User: The target is lactoylglutathione lyase from Pseudomonadota.

Target sequence: MRILHTMIRVNNLDESIKFYEDFFSMQVLRRQDYPEGKFSLAFIGYGDEQSNTVIELTHNWETTDYYDHGNAFGHIAIEVDDAYQTCDDIKKMGGKVLREAGPMMHGTIVIAFIEDPNGYKIELIQKGTY

Starting minibinder: SEELARRYREARRRGDRAEMERLAPEMRRIIREAEERLAELNAQMKALQPVLFNPALKGTPEYQEALAAWNRVWAEQEVISEMRDELQRALQ

A model of the two together, with the target as the first chain:
Amino acid sequence: MRILHTMIRVNNLDESIKFYEDFFSMQVLRRQDYPEGKFSLAFIGYGDEQSNTVIELTHNWETTDYYDHGNAFGHIAIEVDDAYQTCDDIKKMGGKVLREAGPMMHGTIVIAFIEDPNGYKIELIQKGTY
Amino acid sequence: SEELARRYREARRRGDRAEMERLAPEMRRIIREAEERLAELNAQMKALQPVLFNPALKGTPEYQEALAAWNRVWAEQEVISEMRDELQRALQ
């Protein structure tokens, strides 16, 4: 058994794809329009969908408004080589850093929090610190 | 601010749009103030990074003071973020 994907709803599919490509070097592994249901899907991640967990981006064509993320969902975590540098790069391109890179409270793992274009919280975890 | 969120949800449940309109400006003002404070706290974290990312300082009193300040800022961020999020959810 394995986790296949995590799905998030997005307001602009191309904008979300570009964000994850530019800052996390993700690839679009699969993309499809479903006209009967009036939605599009994109599956993004690293390598092959058969062996890697991916993010499913869902764009409902008729959505015009901000999604309610609720109070129970937390974040997706992405491993990065340098959390400090990734945060600086994101800020230079107009992105939002919610918490600067540094040690996790009462720990030594280096983490940061950023926001994607849809307002989803992403945890950055620095490789080699966990 | 918990009281404001509770009053707003109650007004929405009973369809009291006038009460919702009276409460929302204050709730939005508190959300803006929370966001300003969160930005200040992030600036404090940014200022601590030169010490916390310097391996030569690890184990020194300066590093330990920076780490204590970092943890204190983190704890305040958690409190303020939860309060802001509760108000935002109520307004949705």
């Amino acid at each position: 058994m394995r986790i296949l994907h995590t799905m998030i709803r997005v307001n602009n599919l191309d904008e979300s794809i570009k964000f994850y490509e530019d800052f996390f070097s993700m690839q679009v592994l699969r993309r499809q329009d479903y006209p009967e249901g009036k939605f599009s899907l994109a599956f993004i991640g690293y390598g092959d969908e058969q062996s890697n967990t991916v993010i499913e981006l869902t764009h409902n064509w008729e959505t015009t408004d901000y999604y309610d993320h609720g109070n129970a969902f937390g974040h997706i975590a992405i491993e990065v080589d340098d959390a400090y540098q990734t945060c600086d790069d994101i800020k230079k391109m107009g992105g939002k850093v919610l918490r600067e890179a540094g040690p996790m409270m009462h720990g030594t793992i280096v983490i940061a929090f950023i926001e994607d274009p849809n307002g989803y919280k992403i945890e950055l975890i620095q490789k080699g610190t966990y | 601010s918990e009281e404001l969120a509770r009053r707003y949800r109650e007004a929405r449940r009973r369809g009291d749009r006038a009460e919702m309109e009276r409460l929302a400006p204050e709730m939005r003002r508190i959300i803006r103030e929370a966001e300003e404070r969160l930005a200040e706290l992030n600036a404090q974290m940014k200022a601590l990074q030169p010490v916390l990312f310097n391996p030569a300082l690890k184990g020194t009193p300066e590093y330990q003071e920076a780490l204590a300040a970092w943890n204190r800022v983190w704890a305040e961020q958690e409190v303020i973020s939860e309060m802001r999020d509760e108000l935002q959810r109520a307004l949705q």

Advisor: Every structure and change in binding described here comes from prediction, not measurement.

User: What does R89Y do to the binder?

Advisor: It is computed to be neutral. R89, on the binder's third helix, rests against the target's loop residue N71, and tyrosine reaches G70 as well. Elsewhere, binder N71 meets target H106, while binder F53 loses its target contacts. The starting design remains the current lead.

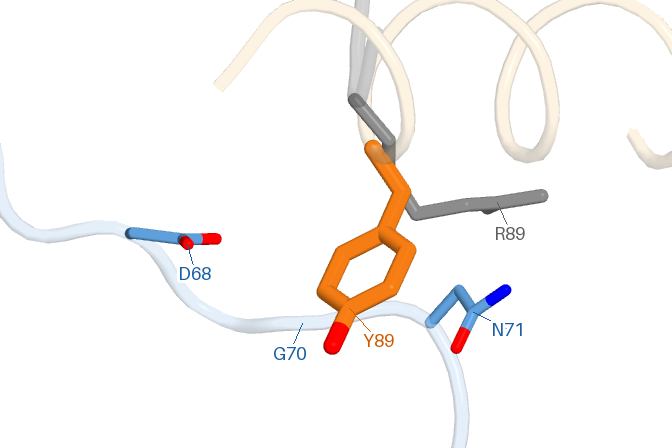
R89Y near target D68, G70 and N71, with the old side chain gray, the new one orange and target residues blue. The close-ups each come from a single predicted structure, whose polar contacts are dashed; a bond that most other predictions lack is treated as absent in the text.

User: And N42S, on the second helix?

Advisor: It ties with the current lead in silico and is not kept. N42 hydrogen-bonds to the target backbone at V97, L98 and E100, whereas the shorter serine bonds only to E100. Binder K46 also loses its salt bridge to target D88. The contacts don't explain why these losses go unpenalized.

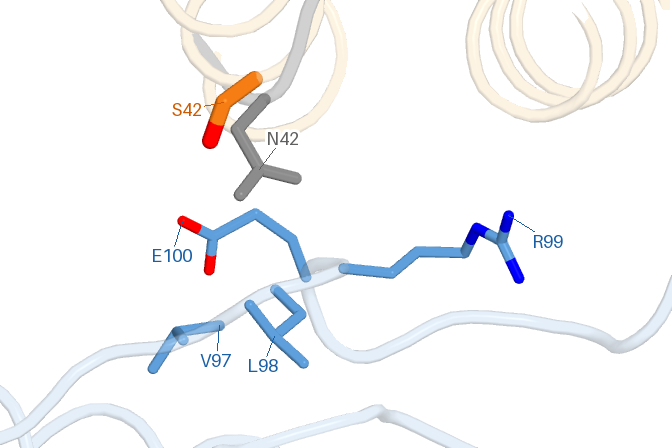
N42S beside target V97, L98, R99 and E100.

User: How about N42E/Q77H?

Advisor: This mutant underperforms in silico, and its placement on the target is too uncertain to describe. It removes both the N42 amide and Q77, which hydrogen-bonds to target R99. Glutamate cannot donate hydrogen bonds and would sit near the target's acidic E100, but either mutation could be responsible.

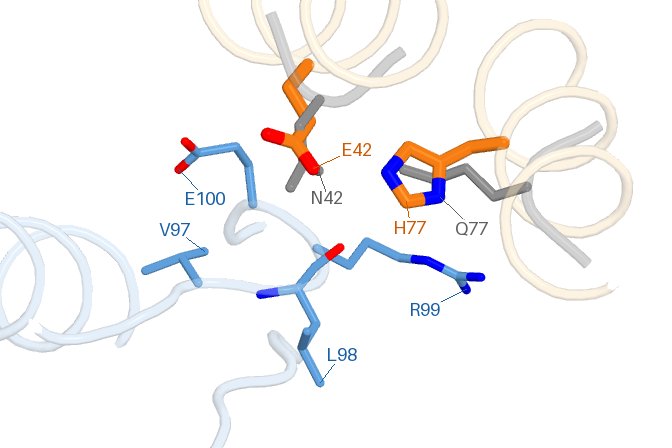
N42E/Q77H with target V97, L98, R99 and E100.

User: What happens with F53N?

Advisor: It is computed to be favorable and becomes the current lead. On the second helix, F53 lies against target A101, G102 and V110; asparagine leaves these and touches Y84. The site may suit a polar side chain better than a hydrophobic ring.

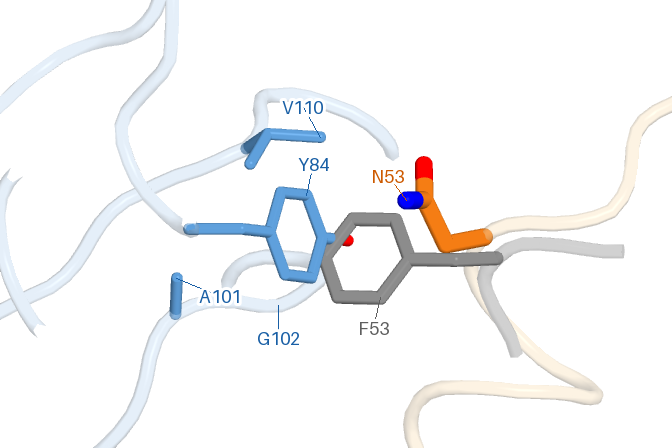
F53N with target Y84, A101, G102 and V110.

User: What does R89Y do on top of F53N?

Advisor: The computed effect is again neutral. Tyrosine adds target G70 to arginine's contact with target N71, but the broader contact brings no evident benefit, and the current lead keeps R89.

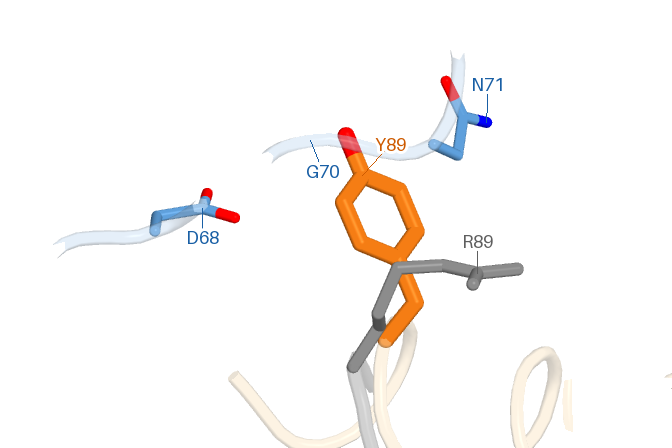
R89Y beside target D68, G70 and N71.

User: And L52V?

Advisor: L52V underperforms in silico. Both side chains touch target P103 from the second helix, and binder N71 gains contact with target M105, so the contacts offer no clear explanation. Valine is less suited to helices than leucine, which may matter.

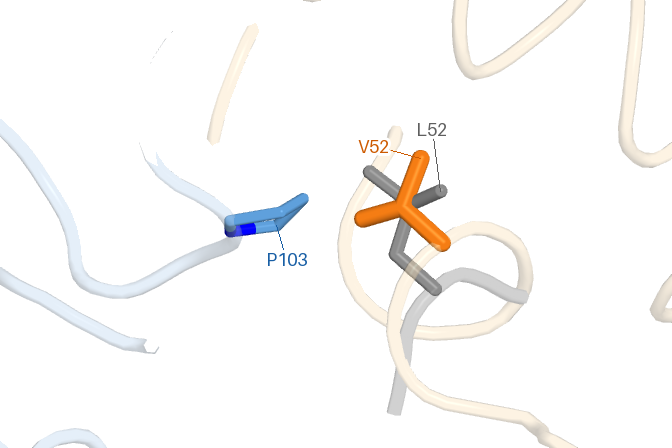
L52V next to target P103.

User: What about E78D, on the third helix?

Advisor: This mutant outperforms the current lead in silico and replaces it. Aspartate preserves the salt bridge to target R99, and binder N71 comes against target M105. The shorter acid may hold the charge pair with less flexibility to give up, or let the helix settle differently.

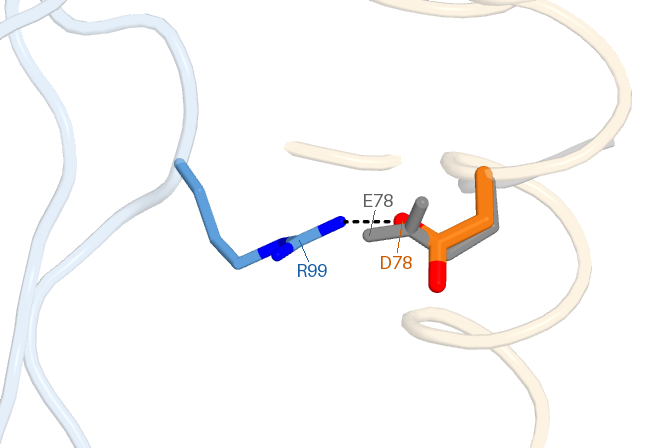
E78D with target R99.

User: How does N53R/R89Y fare?

Advisor: The pair is computed to be favorable, making F53R/E78D/R89Y, relative to the start, the current lead. Arginine keeps asparagine's contact with target Y84, and Y89 extends the contact with target G70 and N71 to D68. R89Y's earlier neutrality points toward R53, but neither mutation is tested alone in this background.

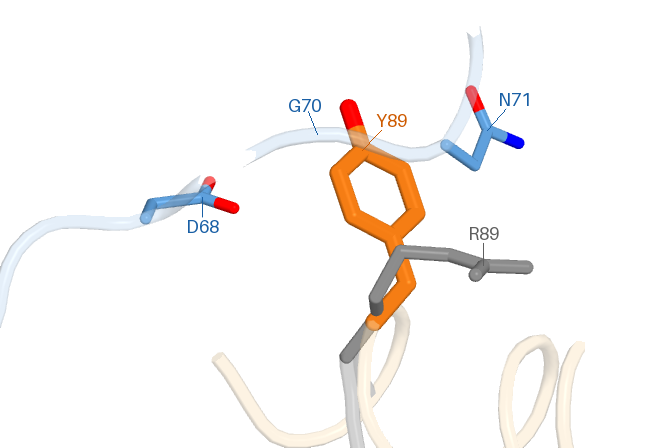
R89Y with target D68, G70 and N71.

User: And N42T/K46E?

Advisor: It underperforms by a wide margin in silico. Threonine still touches target E100 but loses N42's backbone hydrogen bonds. Reversing the charge at 46, one helical turn along, trades a salt bridge with target D88 for one with K91, and replaces a like-charge neighbor, K91, with another, E100. Lost bonds and acid repulsion could both contribute.

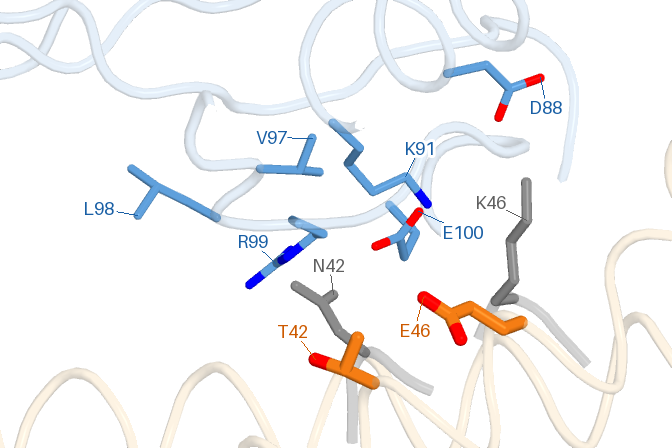
N42T/K46E among target D88, K91, V97, L98, R99 and E100.

User: What comes of Q49A/W70F?

Advisor: It is computed to be unfavorable. Alanine stays against target Y84 but lacks Q49's hydrogen bond to the A101 backbone. Phenylalanine still covers target A101, G102 and P103, yet has no indole NH to bond to the P103 backbone. Binder M45 and W74 also shift their contacts. The missing hydrogen bonds are a plausible cause, though the mutations can't be judged separately.

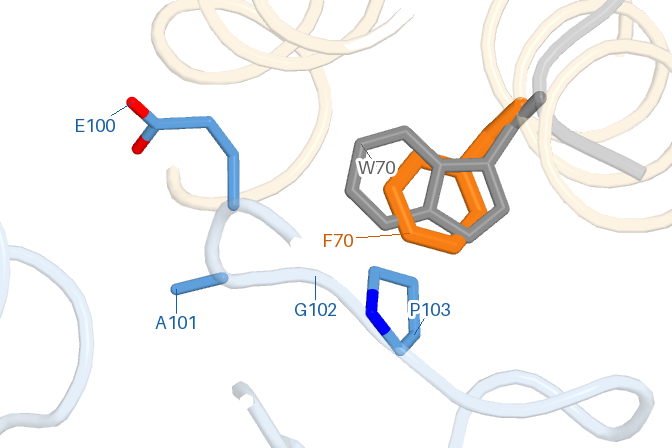
W70F against target E100, A101, G102 and P103.

User: What about M45T?

Advisor: The mutation is computed to be unfavorable. M45 stretches from the second helix across target R99 and E100, while threonine only grazes E100. Binder W74 also loses target M104 and M105, although it gains F113 and binder R53 pairs with target D82. Methionine's reach probably helps seat this part of the interface.

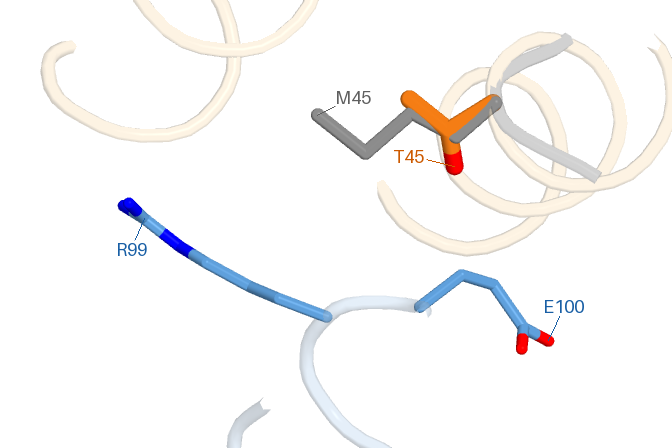
M45T beside target R99 and E100.

User: And M45I/A75G?

Advisor: In silico, it underperforms severely. Isoleucine contacts target E100 but not R99, and glycine gives up A75's faint contact with target M105. As with M45T, binder W74 comes away from target M104 and M105, and new contacts elsewhere evidently don't compensate. Glycine may also destabilize the third helix, so the loss can't be assigned to position 45 alone.

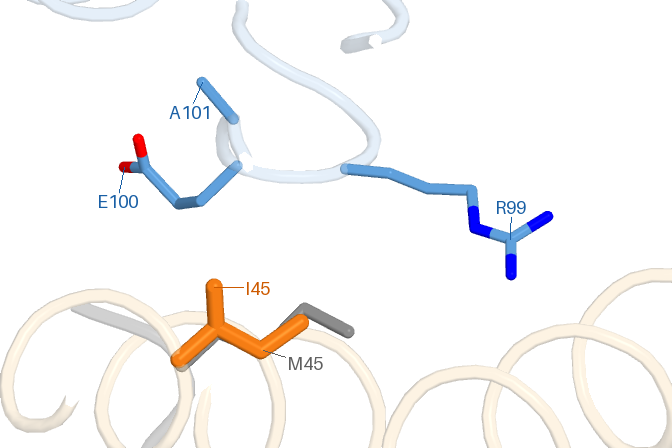
M45I with target R99, E100 and A101.

User: How does L52S compare?

Advisor: It underperforms the current lead in silico. Leucine now only brushes target P103, as does serine, and binder Q92 gains contact with target D68, so the contacts don't account for the result. Like valine, serine is smaller and less helix-friendly, suggesting that L52 supports the binder's own structure.

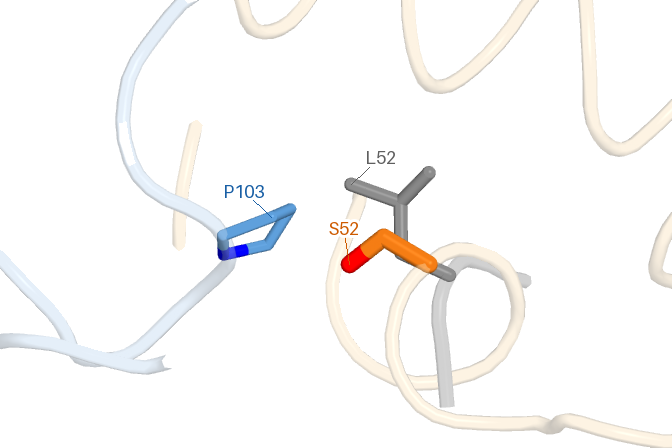
L52S near target P103.

User: What about M45W/L52M?

Advisor: This pair is computed to be strongly unfavorable, and no reliable bound arrangement emerges. A rigid indole may not fit where M45 lies along target R99 and E100, but replacing L52, near target P103, could also contribute.

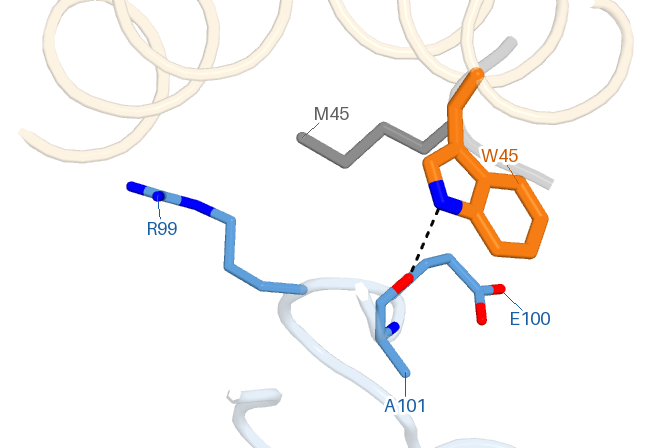
M45W with target R99, E100 and A101.

User: And R53F?

Advisor: The computed effect is strongly unfavorable. Phenylalanine keeps arginine's contact with target Y84 and adds A101 and G102, so touching more of the target is no guarantee of improvement. As with F53N, the polar option comes out ahead, perhaps because the ring sits awkwardly against this loop.

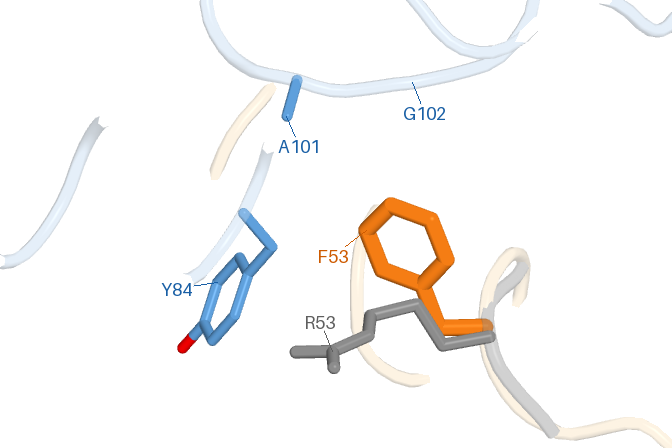
R53F with target Y84, A101 and G102.

User: What does N42S do in the current lead?

Advisor: Here it underperforms in silico. Serine again bonds only to target E100, giving up the V97 and L98 backbone. Binder K46 loses contact with E100, while binder W70 gains it. The lost hydrogen bonds may matter more in this background, since the same mutation is neutral in the starting design.

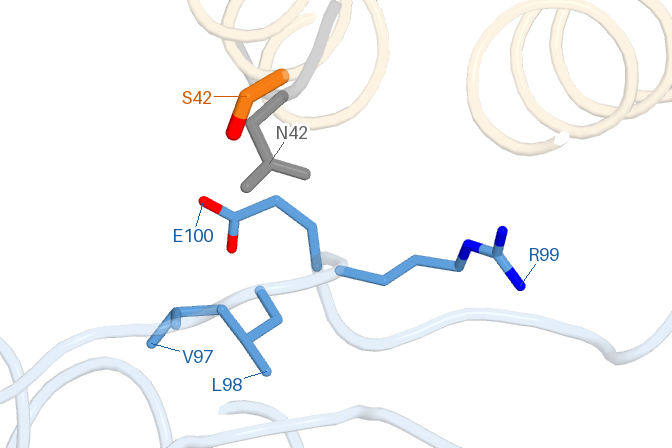
N42S beside target V97, L98, R99 and E100.

User: Which design is best overall, and what does this target want from a binder?

Advisor: The best is F53R/E78D/R89Y, which far outperforms the starting design in silico and has a confidently predicted interface.

Final sequence: SEELARRYREARRRGDRAEMERLAPEMRRIIREAEERLAELNAQMKALQPVLRNPALKGTPEYQEALAAWNRVWAEQDVISEMRDELQYALQ

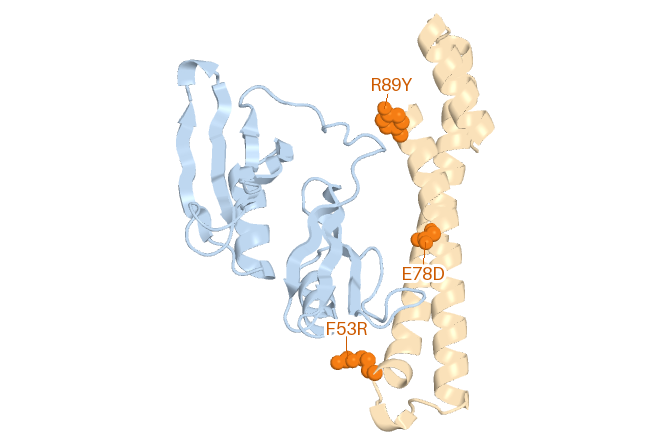
The final complex, with the target pale blue, the binder pale orange and side chains that differ from the start as orange spheres.

The predictions favor a binder that follows the target's V97 to M105 loop and hydrogen-bonds to its backbone. Binder N42 and Q49 do this with amides and W70 with its indole, though Q49 and W70 are only tested together. Long, flexible M45 covers target R99 and E100, and the large aromatic W74, never varied, contacts target R99, M104, M105 and I111.

Target R99 also takes a hydrogen bond from binder Q77 and a salt bridge from position 78, where aspartate is preferred to glutamate. Binder K46 supplies a positive partner for target D88. Position 53, beside target Y84, favors polar arginine or asparagine, and position 52 favors leucine despite its faint contact. Position 89 accepts arginine or tyrosine.

The predictions argue against phenylalanine at 53, shortening M45 or L52, and giving up the N42 amide. Acids at 42 or 46, tryptophan at 45 and glycine at 75 also look risky, although each appears only alongside another mutation.